Biochemist: A tyrosine stands out on a helix of our target, a peptidoglycan-binding lysin domain protein from Bacillota, among leucines, lysines and nearby loops.

The target is: MSMLSFRKFPFKHSVPCPSGIYWEVSPGDTLYLIAKKLNIPLKKLLAANPDVDPRNLQIGSKICIPKVD

The starting nanobody is: QVQLQESGGGLVQAGGSLRLSCATSTHISSIKAMAWFRQAPGKEREFVAVLYVEDDVTDYANSVKNRFTISRDNAKNTVYLQMNSLKPEDTAVYYCAANKNDRNHFRAGNYDNWGQGTQVTVSS

Modelled complex:
Amino acid sequence: MSMLSFRKFPFKHSVPCPSGIYWEVSPGDTLYLIAKKLNIPLKKLLAANPDVDPRNLQIGSKICIPKVD
Amino acid sequence: QVQLQESGGGLVQAGGSLRLSCATSTHISSIKAMAWFRQAPGKEREFVAVLYVEDDVTDYANSVKNRFTISRDNAKNTVYLQMNSLKPEDTAVYYCAANKNDRNHFRAGNYDNWGQGTQVTVSS
Repeated sequence: MSMLSFRKFPFKHSVPCPSGIYWEVSPGDTLYLIAKKLNIPLKKLLAANPDVDPRNLQIGSKICIPKVD
Repeated sequence: QVQLQESGGGLVQAGGSLRLSCATSTHISSIKAMAWFRQAPGKEREFVAVLYVEDDVTDYANSVKNRFTISRDNAKNTVYLQMNSLKPEDTAVYYCAANKNDRNHFRAGNYDNWGQGTQVTVSS
């Protein structure tokens, strides 16, 4: 193991969630269902999470909840 | 209850294109999601594409992404599947499906309304 191998997550291109509010993915969640539960436009939820694959949500991962107004 | 009728299937050579149509008995705005599934002989029905009606958002199976496009014409109460760059493995009966409820729309078992299907055959 090299001394330069301390990274556990690639985060060079991570954008912080502006609201600071996250939804933790549970079994059965889809971005569509999360958006409906939170009463937010699906397009806004997708735009806030550009690196998330809607077809492959990882249980326990975090979805940035955008500010709506 | 939504009645669905597919059309536009047929025989096409590999690399060709087809456009499938799905006519609905109700206004599309009353539907939460419209989807296409397909079933090849001896296989289970598999997800192809979904259109979330209110949001006008689409998603696709990886095997068809960038080749197939789902779209709609509200005035005609019709949803389309444009299929480009067709391959022999796209050969299947294609089914249109509709949900009036919020559900996981990637699973065939979550759809209440189905068309009769239209055959697409892609020759090599």

How are its mutants judged?

Structural biologist: All structures and binding effects here are computed, not measured. Each mutant is compared with the parent, the best design so far. Numbering is sequential along each chain, and edits are always to the nanobody.

Biochemist: What does phenylalanine 106 to methionine, in CDR3, do?

Structural biologist: The parent has no reliable pose, so Phe106 has no assignable contacts. The mutant comes out behind in the prediction. It is equally unplaced, leaving the cause unclear.

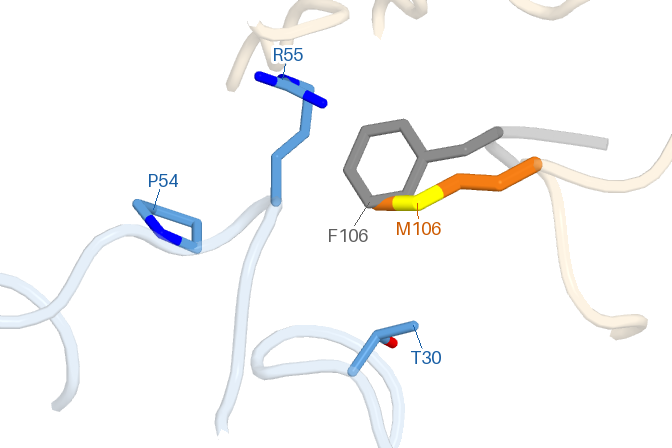
Phenylalanine 106 to methionine with target Thr30, Pro54 and Arg55; old side chains are gray, new ones orange and target residues blue. Throughout, dashed lines are the polar contacts of just the one model drawn; the discussion ignores those that don't recur across predictions.

Biochemist: And histidine 105 to phenylalanine with arginine 107 to aspartate?

Structural biologist: Neither CDR3 residue has a defined partner yet. The pair is predicted to strengthen binding and becomes the parent. Phe105 lies against target Tyr32, while Asp107 makes no lasting contact. Aromatic packing may help, but the edits' effects can't be separated.

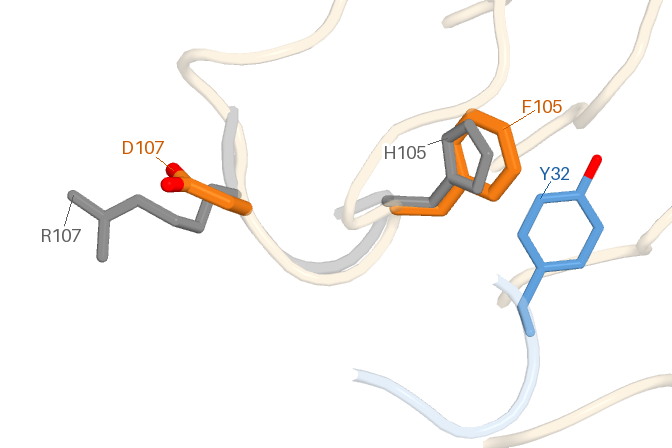
Histidine 105 to phenylalanine and arginine 107 to aspartate, with target Tyr32.

Biochemist: Aspartate 56 to serine with phenylalanine 106 to leucine?

Structural biologist: Asp56, in CDR2, grazes target Lys43; Phe106 rests on target Thr30, Pro54 and Arg55. Predicted binding weakens sharply, with no dependable pose. Leucine may cover those loops less well than a flat ring, though serine could contribute.

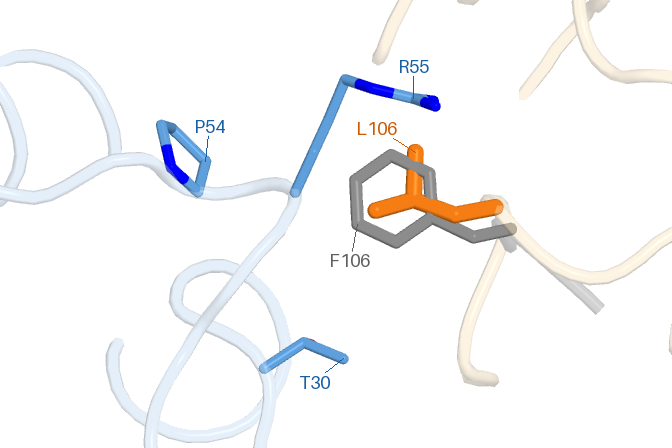
Phenylalanine 106 to leucine, with target Thr30, Pro54 and Arg55.

Biochemist: In CDR2, what about tyrosine 52 to leucine with aspartate 55 to tyrosine?

Structural biologist: Tyr52 packs against target Tyr32 and Leu42. Asp55 also meets that leucine and forms a salt bridge with target Lys36. This mutant falls far behind in the prediction. Its placement is uncertain, perhaps because both ring packing and charge pairing are disturbed.

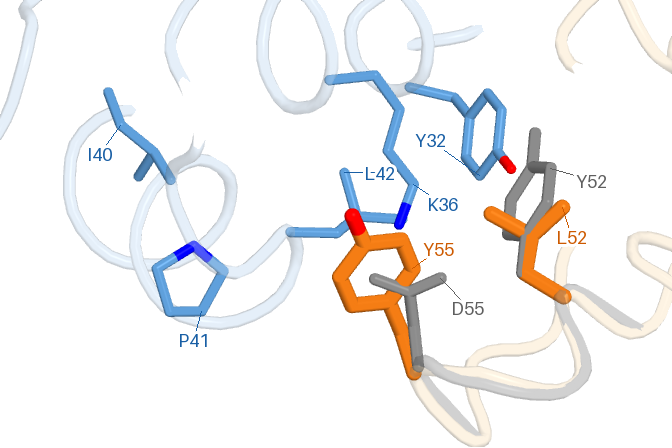
Tyrosine 52 to leucine and aspartate 55 to tyrosine, overlaid on the parent's pose, with target Tyr32, Lys36 and Leu42.

Biochemist: Tyrosine 52 to asparagine, alone?

Structural biologist: That replaces the ring against target Tyr32 and Leu42, and is predicted to impair binding severely. No clear pose remains; a small polar amide probably can't cover this hydrophobic patch.

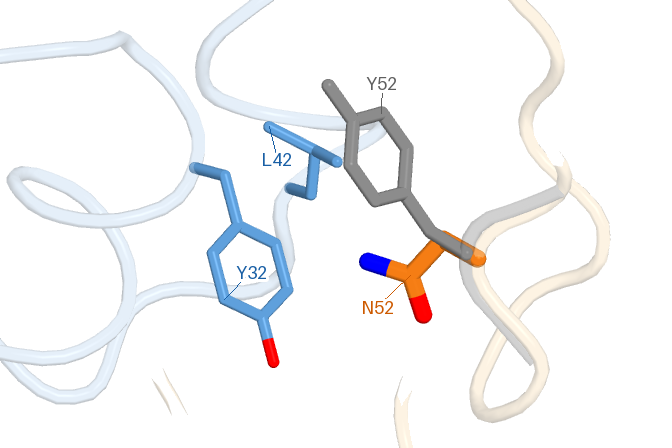
Tyrosine 52 to asparagine, overlaid on the parent's pose, with target Tyr32 and Leu42.

Biochemist: Over in CDR1, isoleucine 31 to phenylalanine?

Structural biologist: Ile31 has no consistent target contact. The edit is predicted to improve binding greatly and is carried forward. Phe31 has none either, so contacts don't explain the gain; an effect on loop shape is only a guess.

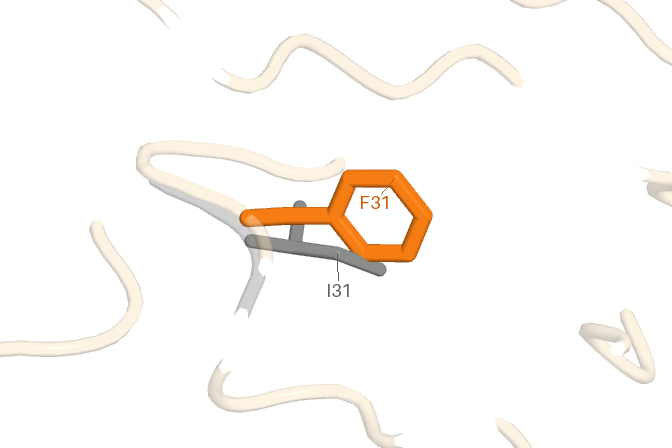
Isoleucine 31 to phenylalanine, with no target residue close enough to draw.

Biochemist: Aspartate 102 to threonine with arginine 103 to tyrosine, in CDR3?

Structural biologist: Asp102 packs against and hydrogen-bonds to target Tyr32, while Arg103 brushes target Tyr32 and Leu33. Together the edits are predicted to weaken binding greatly. The pose becomes uncertain, possibly because threonine can't reproduce the carboxylate's hydrogen bond, or because tyrosine fits poorly.

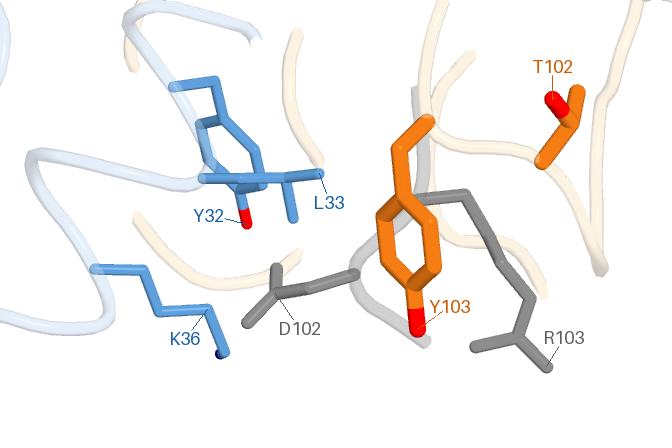
Aspartate 102 to threonine and arginine 103 to tyrosine, with target Tyr32, Leu33 and Lys36.

Biochemist: What about aspartate 59 to glutamate, in CDR2?

Structural biologist: Asp59 only skims target Pro54 and Arg55. The mutant comes out ahead in the prediction and becomes the parent. Glu59 packs against that proline, so its extra methylene probably supplies reach while preserving the charge.

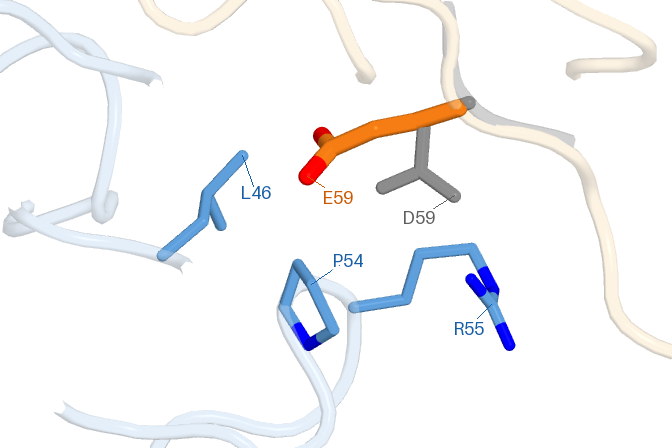
Aspartate 59 to glutamate, with target Leu46, Pro54 and Arg55.

Biochemist: Tyrosine 52 to leucine with aspartate 56 to lysine?

Structural biologist: Tyr52 sits on target Tyr32 and Leu42, with Asp56 just reaching target Lys43. Predicted binding is much weaker, and the nanobody has no settled position. Losing the ring, putting like charges together, or both could be responsible.

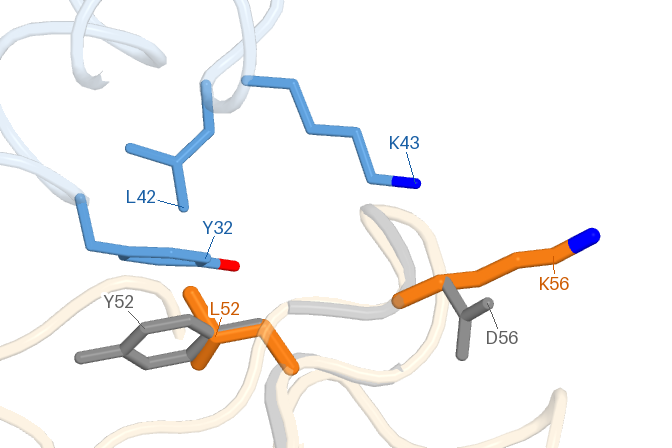
Tyrosine 52 to leucine and aspartate 56 to lysine, overlaid on the parent's pose, with target Tyr32, Leu42 and Lys43.

Biochemist: Tyrosine 52 to phenylalanine with arginine 103 to lysine?

Structural biologist: Both original residues meet target Tyr32, Tyr52 firmly and Arg103 lightly. The mutant lands far behind in the prediction. Yet Phe52 still packs on target Tyr32 and Leu42, and Lys103 still grazes target Tyr32 and Leu33, so contacts offer no explanation.

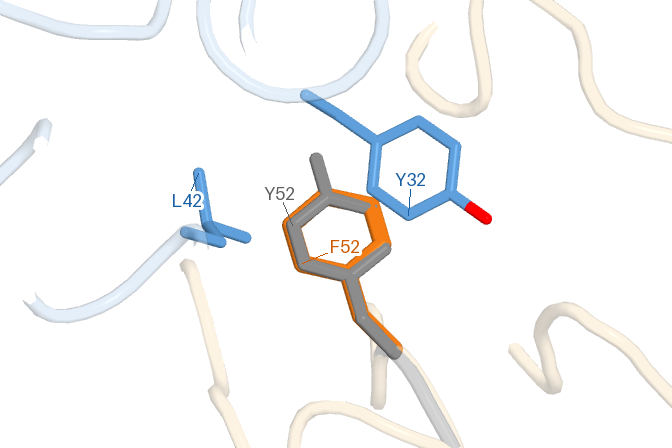
Tyrosine 52 to phenylalanine, with target Tyr32 and Leu42.

Biochemist: Tyrosine 52 to tryptophan with aspartate 55 to methionine?

Structural biologist: The originals share target Leu42, and Asp55 pairs with target Lys36. This combination is predicted to impair binding heavily, leaving no trustworthy pose. Tryptophan may be too bulky, and methionine cannot form the salt bridge.

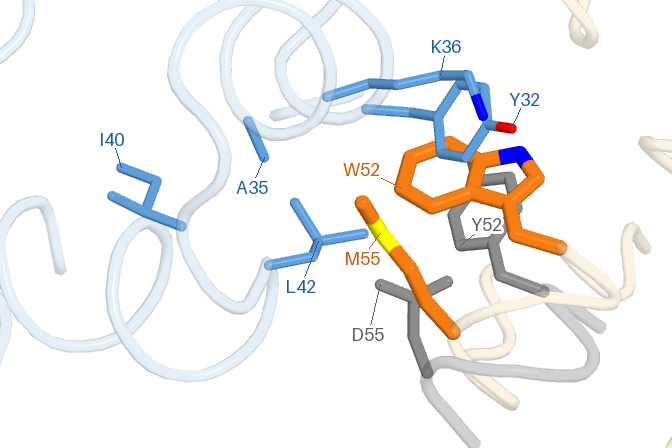
Tyrosine 52 to tryptophan and aspartate 55 to methionine, with target Tyr32, Lys36 and Leu42.

Biochemist: Phenylalanine 105 to isoleucine?

Structural biologist: Phe105 lies against target Tyr32. Replacing it is predicted to weaken binding markedly. The pose is no longer clear, suggesting that a branched hydrophobic side chain can't substitute for the flat ring.

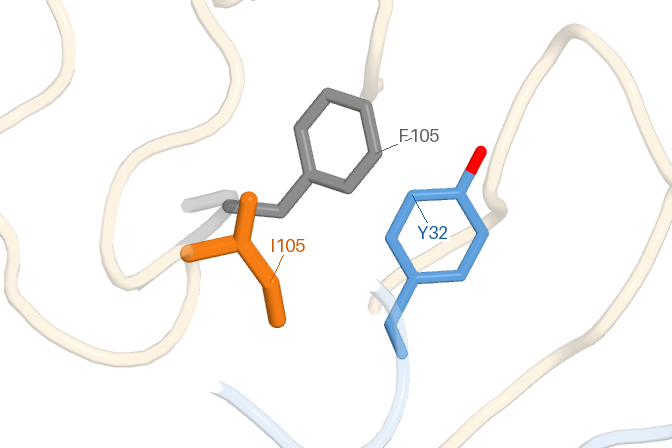
Phenylalanine 105 to isoleucine, with target Tyr32.

Biochemist: Tyrosine 52 to arginine?

Structural biologist: Again the contacts involved are target Tyr32 and Leu42. The prediction puts this mutant far behind, without a reliable pose. Arginine probably fits the patch poorly, and brings positive charge toward the target's lysines.

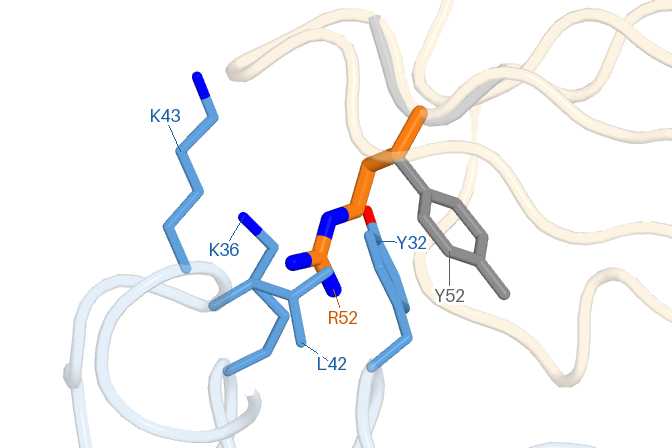
Tyrosine 52 to arginine, overlaid on the parent's pose, with target Tyr32, Lys36, Leu42 and Lys43.

Biochemist: Tyrosine 52 to aspartate with aspartate 55 to leucine?

Structural biologist: Tyr52 supplies packing and Asp55 the bridge to target Lys36. Predicted binding drops steeply, and no convincing pose emerges. The pair plausibly puts charge against a hydrophobic surface while removing it beside the lysine.

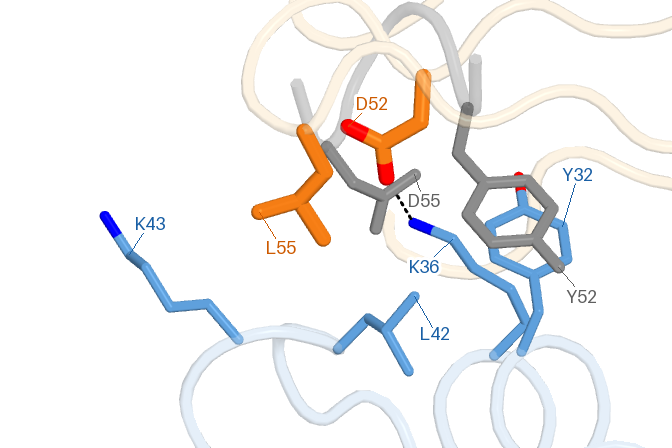
Tyrosine 52 to aspartate and aspartate 55 to leucine, with target Tyr32, Lys36, Leu42 and Lys43.

Biochemist: Tyrosine 52 to phenylalanine with arginine 103 to aspartate?

Structural biologist: Tyr52 covers target Tyr32 and Leu42; Arg103 skims target Tyr32 and Leu33. The edits are predicted to impair binding greatly. Both replacements keep those contacts, but nanobody Asp55 loses its bridge to target Lys36, which nanobody Asp102 now packs against. Tyr52's hydroxyl may matter, although both Phe52 mutants also lose Arg103.

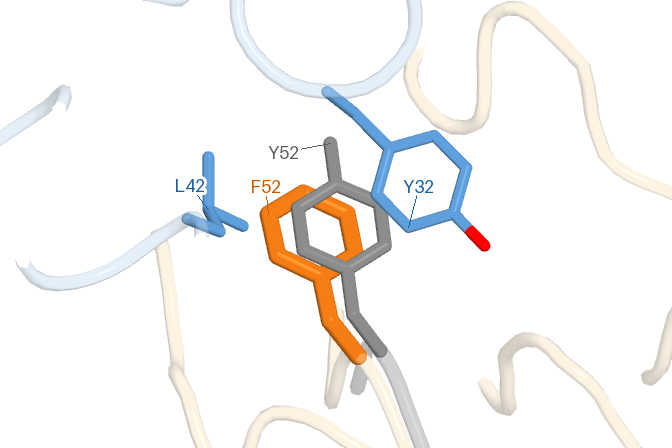
Tyrosine 52 to phenylalanine, with target Tyr32 and Leu42.

Biochemist: Tyrosine 52 to isoleucine?

Structural biologist: Exchanging the ring on target Tyr32 and Leu42 leaves this mutant far behind in the prediction. Ile52 touches both, but nanobody Phe106 leaves target Thr30, the Asp55 salt bridge breaks, and nanobody Lys32 approaches the like-charged target Lys36. Tyrosine may therefore hold the surrounding interface in register.

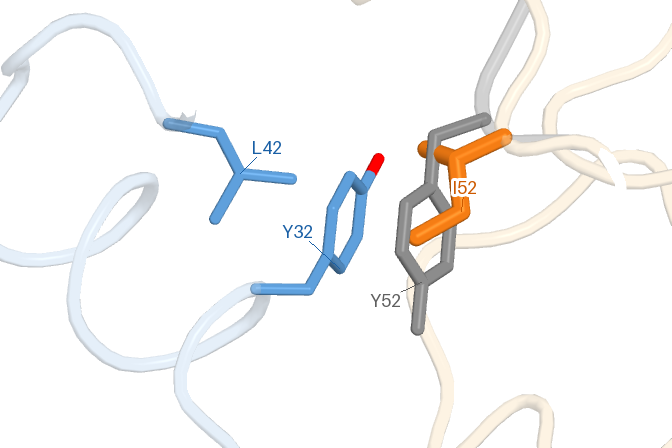
Tyrosine 52 to isoleucine, with target Tyr32 and Leu42.

Biochemist: Aspartate 55 to glycine with phenylalanine 105 to leucine?

Structural biologist: Asp55 engages target Lys36 and Leu42, and Phe105 meets target Tyr32. The pair is predicted to weaken binding drastically. Its pose is unresolved, perhaps from losing the salt bridge, the ring, or both.

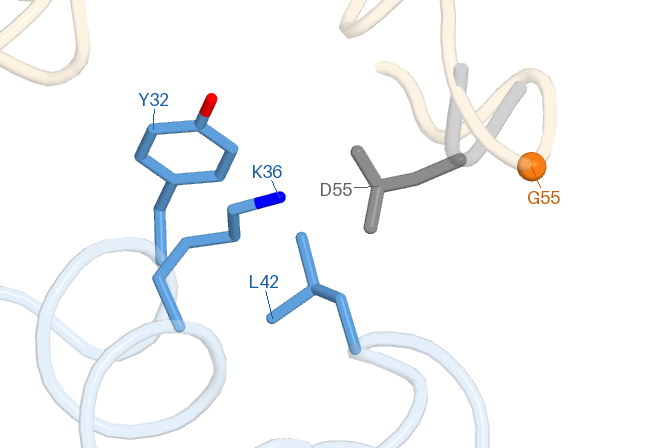
Aspartate 55 to glycine, with target Tyr32, Lys36 and Leu42.

Biochemist: Phenylalanine 105 to histidine with phenylalanine 106 to leucine?

Structural biologist: These rings cover target Tyr32 and target Thr30, Pro54 and Arg55, respectively. The mutant comes out far behind in the prediction, with no secure placement. Smaller side chains, one more polar, probably pack less well.

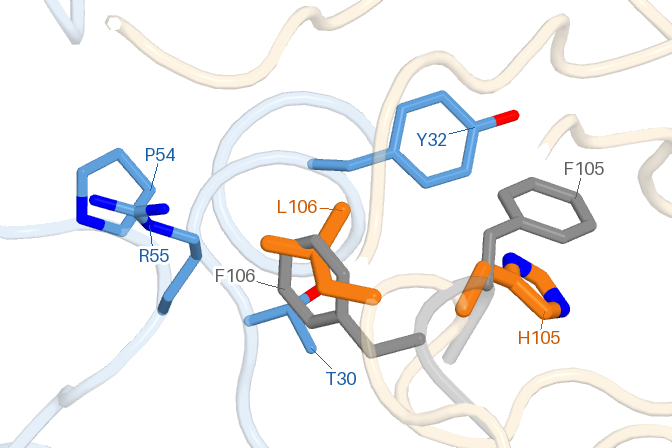
Phenylalanine 105 to histidine and phenylalanine 106 to leucine, with target Thr30, Tyr32, Pro54 and Arg55.

Biochemist: Which design is best overall?

Structural biologist: The one carrying Phe31, Glu59, Phe105 and Asp107. It comes out far ahead of the start in the prediction, with a confidently modelled interface.

Its sequence is: QVQLQESGGGLVQAGGSLRLSCATSTHISSFKAMAWFRQAPGKEREFVAVLYVEDDVTEYANSVKNRFTISRDNAKNTVYLQMNSLKPEDTAVYYCAANKNDRNFFDAGNYDNWGQGTQVTVSS

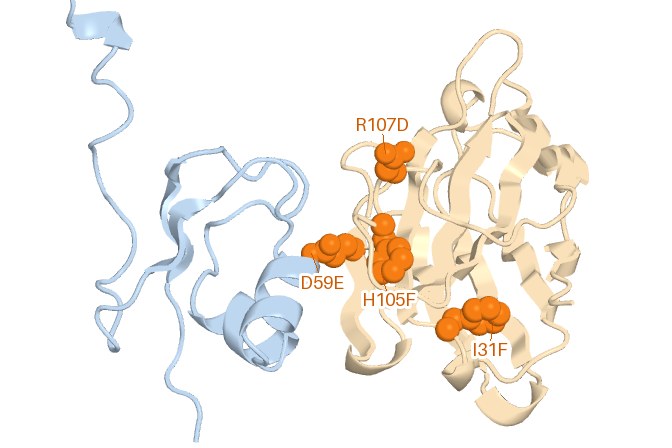
The final complex, with the target pale blue, the nanobody pale orange and side chains differing from the start as orange spheres.

Biochemist: So what does this target want?

Structural biologist: The predictions favor surrounding its Tyr32 with the nanobody's aromatic Tyr52 and Phe105 and hydrogen-bonding Asp102. Target Lys36 pairs with acidic nanobody Glu54 and Asp55, while hydrophobic nanobody Val57 packs against target Leu42, Lys43 and Leu46.

On the target's loops, they favor the broad ring of Phe106 and the reach of Glu59, with nanobody Asn104 on target Thr30 and framework Phe47 on target Arg55. Phe31 is favored too, without steady contact.

They argue against replacing Tyr52, shrinking the rings at 105 and 106, or giving up Asp55 or Asp102, although those aspartates change only alongside other edits.